# Mutations in a minibinder against SoxR

The target is SoxR, the transcriptional regulator of sulfur oxidation from Alphaproteobacteria.

Target sequence: MGGYLALPDGQSLDHGEPQHTDRPAVEDALLPTSALCHEDLQTEARAAADFLKAMGHEGRLLMLYHLCERDCSVTELEKLILSRQAAVSQQLARLRHEKLVTTRREGNQIIYSLADERVREAVLLMQRMFRQPKF

Starting binder sequence: MEDVKKMTIDEINEYILELYDEGMMEGLSEEIRSILDEAVEELARLGGDEEKLEIAKIMVEDLYNQ

In silico complex, binder last:
Amino acid sequence: MGGYLALPDGQSLDHGEPQHTDRPAVEDALLPTSALCHEDLQTEARAAADFLKAMGHEGRLLMLYHLCERDCSVTELEKLILSRQAAVSQQLARLRHEKLVTTRREGNQIIYSLADERVREAVLLMQRMFRQPKF
Amino acid sequence: MEDVKKMTIDEINEYILELYDEGMMEGLSEEIRSILDEAVEELARLGGDEEKLEIAKIMVEDLYNQ
Repeated sequence: MGGYLALPDGQSLDHGEPQHTDRPAVEDALLPTSALCHEDLQTEARAAADFLKAMGHEGRLLMLYHLCERDCSVTELEKLILSRQAAVSQQLARLRHEKLVTTRREGNQIIYSLADERVREAVLLMQRMFRQPKF
Repeated sequence: MEDVKKMTIDEINEYILELYDEGMMEGLSEEIRSILDEAVEELARLGGDEEKLEIAKIMVEDLYNQ
């Protein structure tokens, strides 16, 4: 690895461009140009902010916690959260609109799931960060 | 179909929820779409709670993108 611990100046080359690739001999990747990197960072920050805004509600986060354990219908979430079905449907619609959950039909029910692995990882991180420590 | 122009704000919101649930289970018909569009428009005209209007718009949009 260029710049590895044993050789602080091991690379000796000033790339100017970042980014590592899948090759072991050149571990650093080329950096994008500053203009392109800035626009990419803005786009990523906007997407992440929208994602965080969708999670930033106690009721919606509670629903996401339960969905990490298993897929649920509206009725199941209503019972788990002790909330009226109308309020649960409203929050689930917001989560689906923001692409944090997805749905499938099972018989006479609509089953909600976390949309993808990124959502699961984020929700599990929130649980770990705020879970009561073991003493 | 119910005439939304005869409804109160609370009645319209409850009607939207009923139609949303029906659309989620049965699929969105042209008839349900027309009623939902009218219901959201009437909520906006009556000038109720801005937050509740935004939620209604989100629900209708969510159903349309199903």

Every structure and binding outcome described here is a computational prediction, not a measurement.

## Helices 2 and 4 against the target

The first design, Glu61Tyr/Asp62Leu, alters binder helix 4, where Glu61 grazes target His97 and Asp62 contacts target Ala93 and forms a salt bridge with Arg96. Predicted affinity is essentially unchanged, so the starting binder remains the parent sequence, the best so far. Tyr61 rests against target His97, and Leu62 against Ala93, Arg96 and His97. Added nonpolar contact may offset the lost salt bridge.

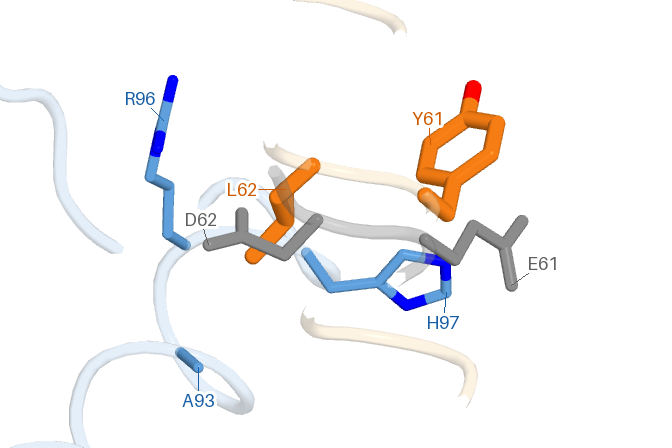
Glu61Tyr/Asp62Leu beside target Ala93, Arg96 and His97, with old side chains gray, new ones orange and target residues blue. In every panel, a dashed line is a polar contact in that particular model; a bond that most other predictions lack is treated as absent in the text.

Tyr20Glu/Met25Trp changes binder helix 2. Tyr20 lightly touches target Ala93, Arg96 and Tyr112, while Met25 lies against target Asn108, Gln109 and Ile110 and makes a backbone hydrogen bond to Arg105. Computed binding goes down. The binder cannot be placed reliably, so either the new charge or the bulky indole could be responsible.

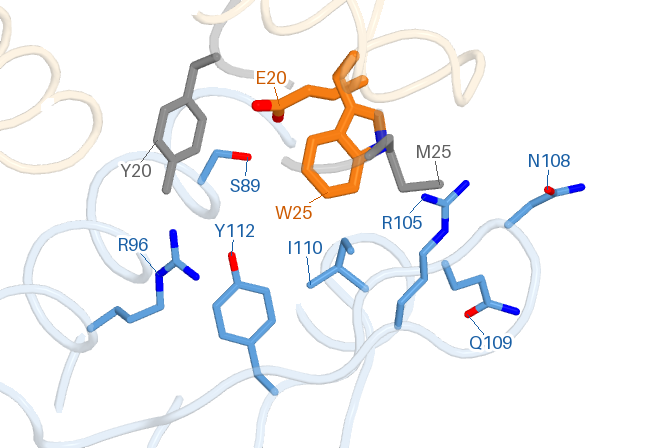
Tyr20Glu/Met25Trp laid onto the parent's pose, near target Arg96, Arg105, Ile110 and Tyr112.

Leu17Ile replaces a helix 2 leucine that contacts target Gln90. Predicted affinity rises, and this design becomes the parent sequence. Ile17 reaches target Ala86 as well as Gln90. Nearby, binder Asn13 gains a hydrogen bond to target Gln90, and binder Glu14 a salt bridge with target Arg84. Isoleucine branches closer to the backbone than leucine, a shape that probably fits this target helix better.

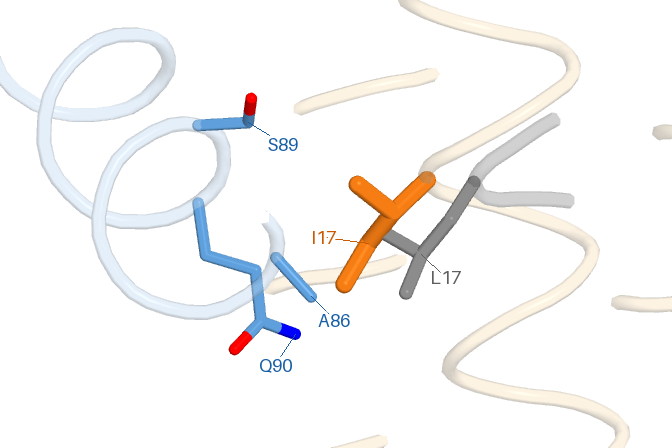
Leu17Ile with target Ala86, Ser89 and Gln90.

Met24Ala/Ile55Glu spans both helices: Met24 in helix 2 contacts target Arg96 and Ile110, and Ile55 in helix 4 contacts target Gln90 and Arg94. The result is a predicted loss, with no dependable model of the complex. Both mutations remove hydrophobic surface, a plausible cause, but their effects cannot be separated.

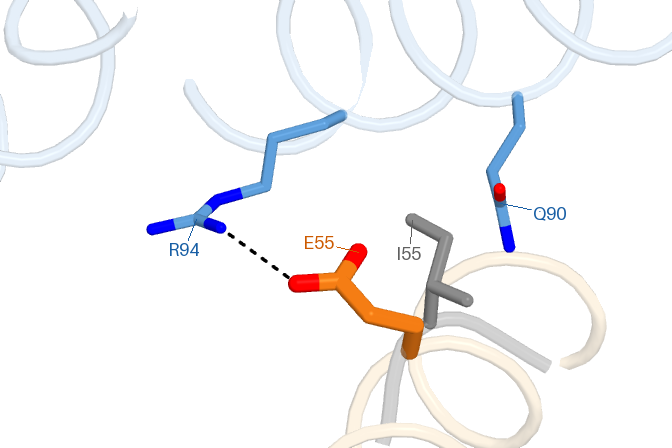
Ile55Glu with target Gln90 and Arg94.

## Charged positions around the interface

Glu14Lys/Glu26Asn replaces two acidic residues in helix 2. Glu14 pairs with target Arg84, whereas Glu26 has no persistent partner. This design is superior by the score, and both mutations enter the parent sequence. Lys14 makes no lasting contact and Asn26 only brushes target Arg105, so the contacts do not explain the gain. The salt bridge to Arg84 appears dispensable.

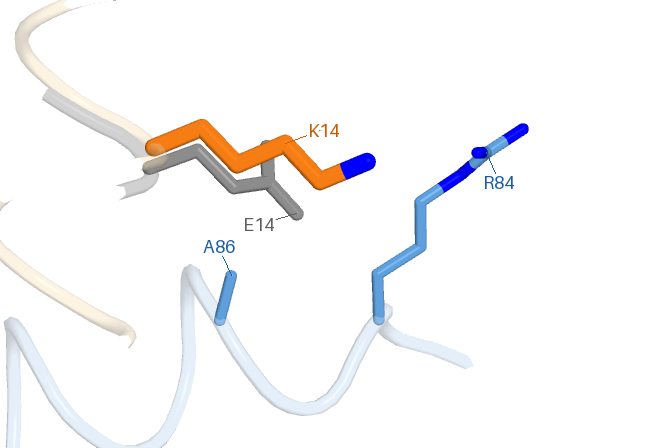
Glu14Lys with target Arg84 and Ala86.

Ile58Glu puts a carboxylate in helix 4, where isoleucine lies against target Arg94 and His97. Predicted affinity falls. Glu58 keeps the His97 contact and forms a salt bridge with Arg94, but it also sits close to target Glu98. Repulsion between the acids, together with lost hydrophobic packing, probably outweighs the new ion pair.

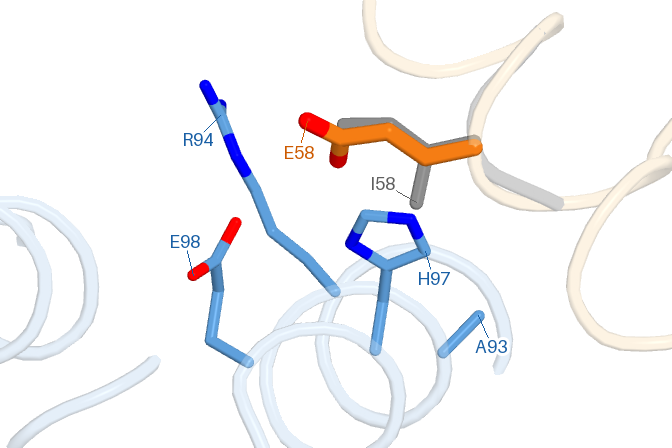
Ile58Glu with target Ala93, Arg94, His97 and Glu98.

## The target surface from Ala86 to His97

Ile17Tyr/Ile58Ala enlarges the binder residue touching target Ala86 and Gln90 and shortens the one touching target Arg94 and His97. Computed binding drops sharply, and no reliable binding mode emerges. Tyrosine may crowd its site while alanine leaves a gap, although neither effect is isolated.

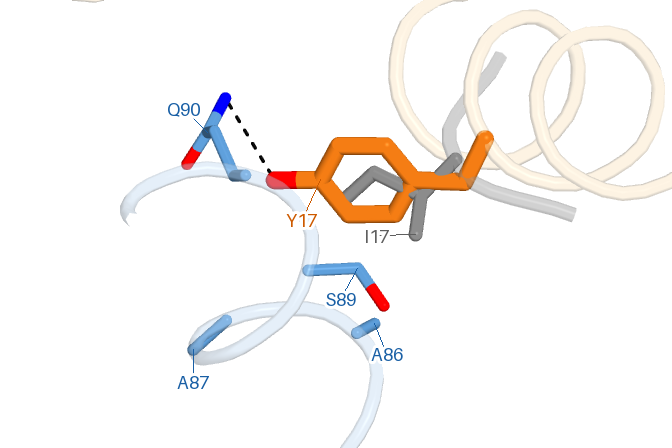
Ile17Tyr with target Ala86, Ala87, Ser89 and Gln90.

In Ile17Asn/Tyr20Ile, both mutations fall in helix 2, where Ile17 meets target Ala86 and Gln90 and Tyr20 now rests on target Ala93. The predicted loss is large, and the binder's placement becomes uncertain. Polar asparagine may be a poor substitute for isoleucine, and Ile20 may lack the reach of the aromatic ring.

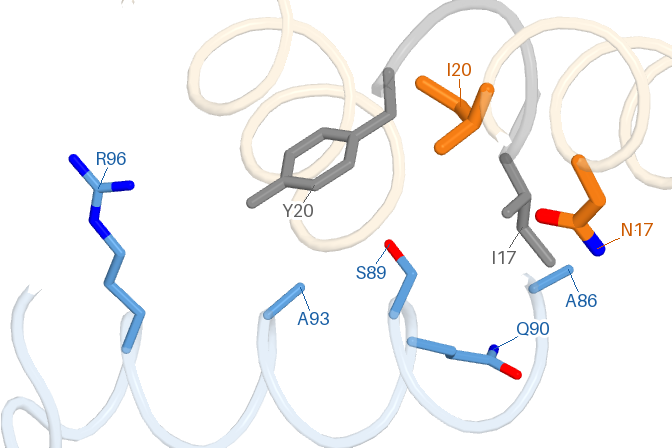
Ile17Asn/Tyr20Ile with target Ala86, Gln90 and Ala93.

Glu61Trp/Asp62Ser returns to helix 4, where Glu61 skims target His97 and Asp62 forms a salt bridge with target Arg96. The pair is predicted to destabilize the complex. Trp61 lies against His97, and Ser62 hydrogen bonds to Arg96. Serine may give up the charge without supplying the packing that leucine offers in Glu61Tyr/Asp62Leu, though the tryptophan could also contribute.

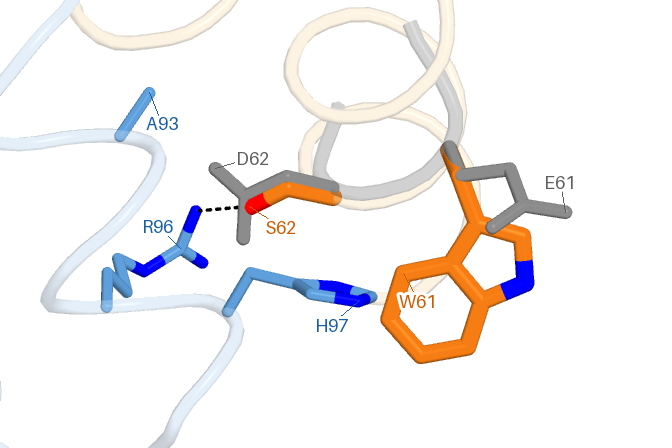
Glu61Trp/Asp62Ser with target Ala93, Arg96 and His97.

## Helix 1 and the contact face of helix 2

Glu2Lys reverses a charge in binder helix 1, at a position without sustained target contact. Computed binding stays level, and the mutation is not kept. Lys2 likewise finds no partner. Elsewhere, binder Tyr20 gains contact with target Ser89 and binder Asp62 a backbone hydrogen bond to target Arg96, probably through small variations in the modelled pose.

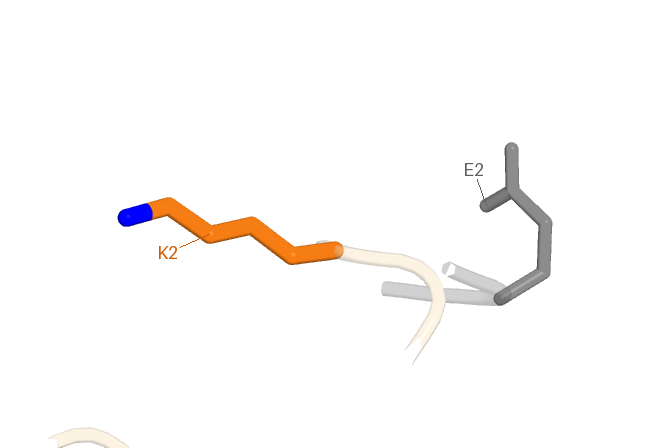
Glu2Lys, with the old binder laid onto the new pose and no target residue close enough to draw.

Asn13Phe exchanges the helix 2 amide that hydrogen bonds to target Gln90 for an aromatic ring. Predicted affinity falls steeply, leaving no trustworthy arrangement of the two chains. A phenylalanine side chain cannot make that bond, and its bulk may also prevent a close approach to Gln90.

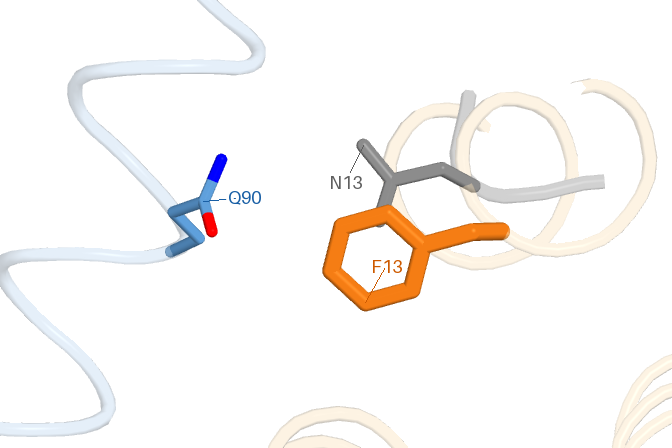
Asn13Phe with target Gln90.

Ile17Met substitutes an unbranched side chain for the isoleucine against target Ala86 and Gln90. The design is far inferior by the score. Met17 retains Gln90 but loses Ala86, and binder Asn13 loses its hydrogen bond, although binder Met24 gains contact with target Ile110. Since leucine also trails isoleucine, this site seems to favor a compact, β-branched shape over hydrophobicity alone.

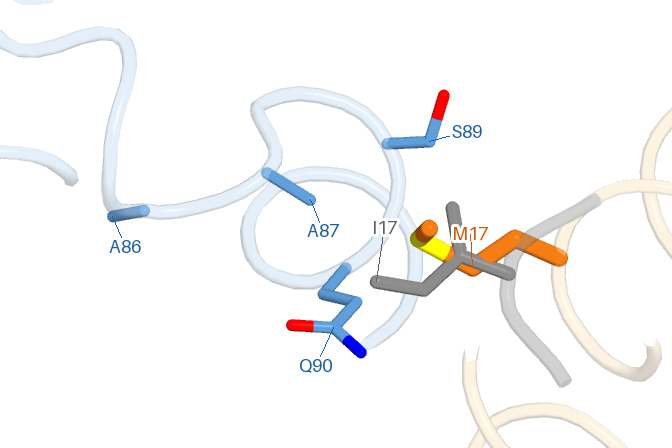
Ile17Met with target Ala86, Ala87, Ser89 and Gln90.

Asp21Phe places an aromatic ring in helix 2 where aspartate hydrogen bonds to target Ser89. Computed binding goes up markedly, making this design the parent sequence. Phe21 packs against target Val74 and Ser89. Binder Met24 adds contacts with target Thr103 and Ile110, and binder Asp62 a hydrogen bond to the backbone of target His97. The ring likely covers nonpolar surface at Val74 while avoiding the cost of partly burying a carboxylate.

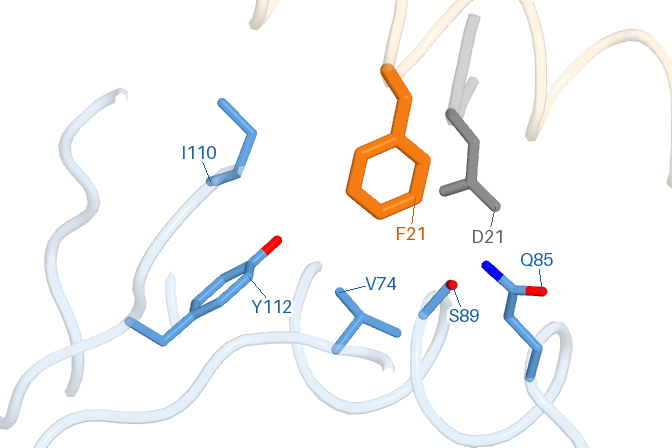
Asp21Phe with target Val74, Gln85, Ser89, Ile110 and Tyr112.

## Helix 4 and the binder's termini

Gln66Trp alters the binder's C-terminal residue, which only grazes target Arg96. A large predicted loss follows. Trp66 settles against Arg96, but binder Met24 loses its contact with that arginine, binder Ile55 leaves target Arg94, and binder Asn13 no longer bonds to target Gln90. The indole may compete with Met24 and shift the binder, gaining a local contact at the expense of the wider interface.

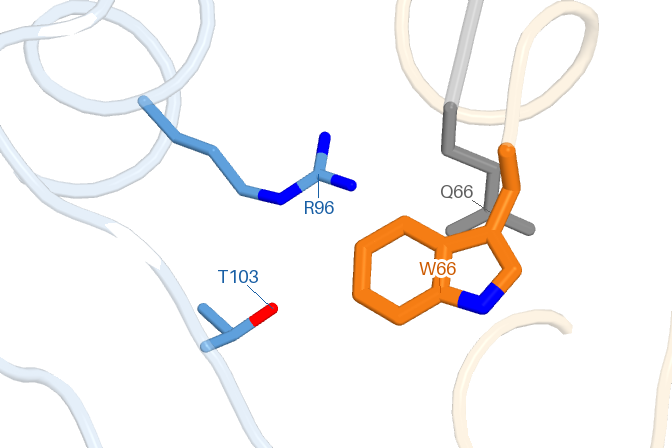
Gln66Trp with target Arg96 and Thr103.

Ile55Glu/Glu61Leu moves a negative charge along helix 4. In the parent sequence, Ile55 contacts target Gln90 and Arg94, and Glu61 now lies against target His97. Predicted affinity hardly moves, and the parent sequence is retained. Glu55 only brushes target Gln90 and Gln91, Leu61 keeps the His97 contact, and the hydrogen bond from binder Asn13 disappears. Either Leu61 compensates for reduced packing, or position 55 is fairly tolerant.

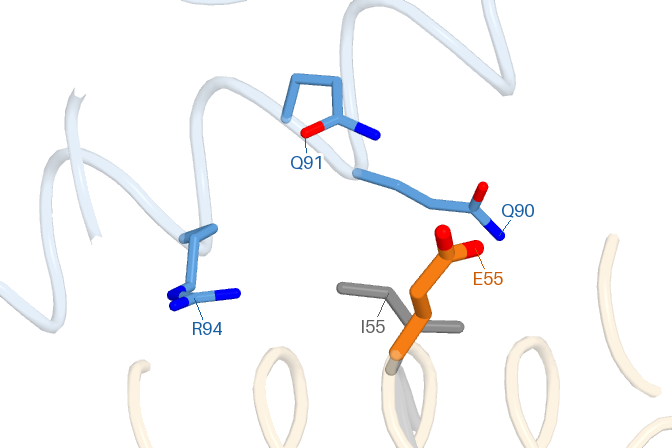
Ile55Glu with target Gln90, Gln91 and Arg94.

Glu2Lys recurs, now in the parent sequence carrying Phe21, where Glu2 still has no regular target partner. The two designs are comparable by the score, and the mutation is not carried forward. Lys2 remains outside the interface. Binder Asn13 again loses its bond to target Gln90 without a predicted penalty, suggesting that loss of this bond alone does not explain the Asn13Phe result.

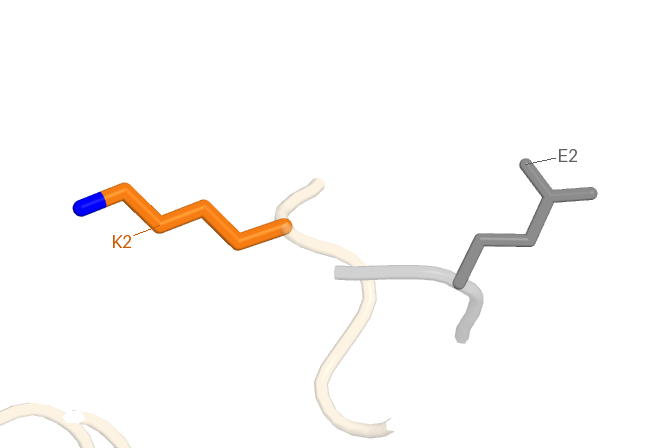
Glu2Lys with the old binder superimposed on the new pose, too far from the target for any of its residues to be drawn.

## The complete interface

The best design overall is Glu14Lys/Leu17Ile/Asp21Phe/Glu26Asn. Its predicted affinity is far above that of the starting binder, and its interface is modelled with confidence.

Final binder sequence: MEDVKKMTIDEINKYIIELYFEGMMNGLSEEIRSILDEAVEELARLGGDEEKLEIAKIMVEDLYNQ

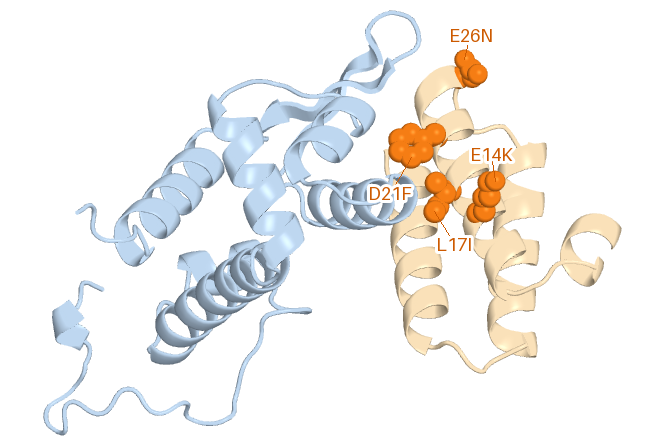
The whole final complex, with the target pale blue, the binder pale orange and side chains that differ from the start shown as orange spheres.

The predictions favor a largely hydrophobic face on binder helix 2, with closely matched side-chain shapes. Single mutations support isoleucine at position 17, against target Ala86 and Gln90, and phenylalanine at 21, against target Val74 and Ser89. At position 13, the small, polar asparagine is preferred to phenylalanine. Binder Tyr20 covers target Ala93, while binder Met24 and Met25 reach the target strands bearing Thr103, Arg105 and Ile110. Support for these three binder residues comes only from paired mutations.

On helix 4, the predictions favor isoleucine at position 58, against target Arg94 and His97. Binder Ile55 and the unvaried Met59 pack around target Gln90. Binder Asp62 pairs with target Arg96, although leucine is tolerated there alongside Tyr61, and position 61 contacts target His97 with a range of side chains.

The changes to avoid, by these predictions, are methionine at binder position 17, a bulky ring at 13 or 66, and an acid at 58 near target Glu98. Tyrosine or asparagine at 17 and shortened side chains at 24, 58 or 62 are also suspect, though each appears only in a double mutant. Overall, computed binding to SoxR benefits more from well-fitted nonpolar packing than from an individual salt bridge or hydrogen bond.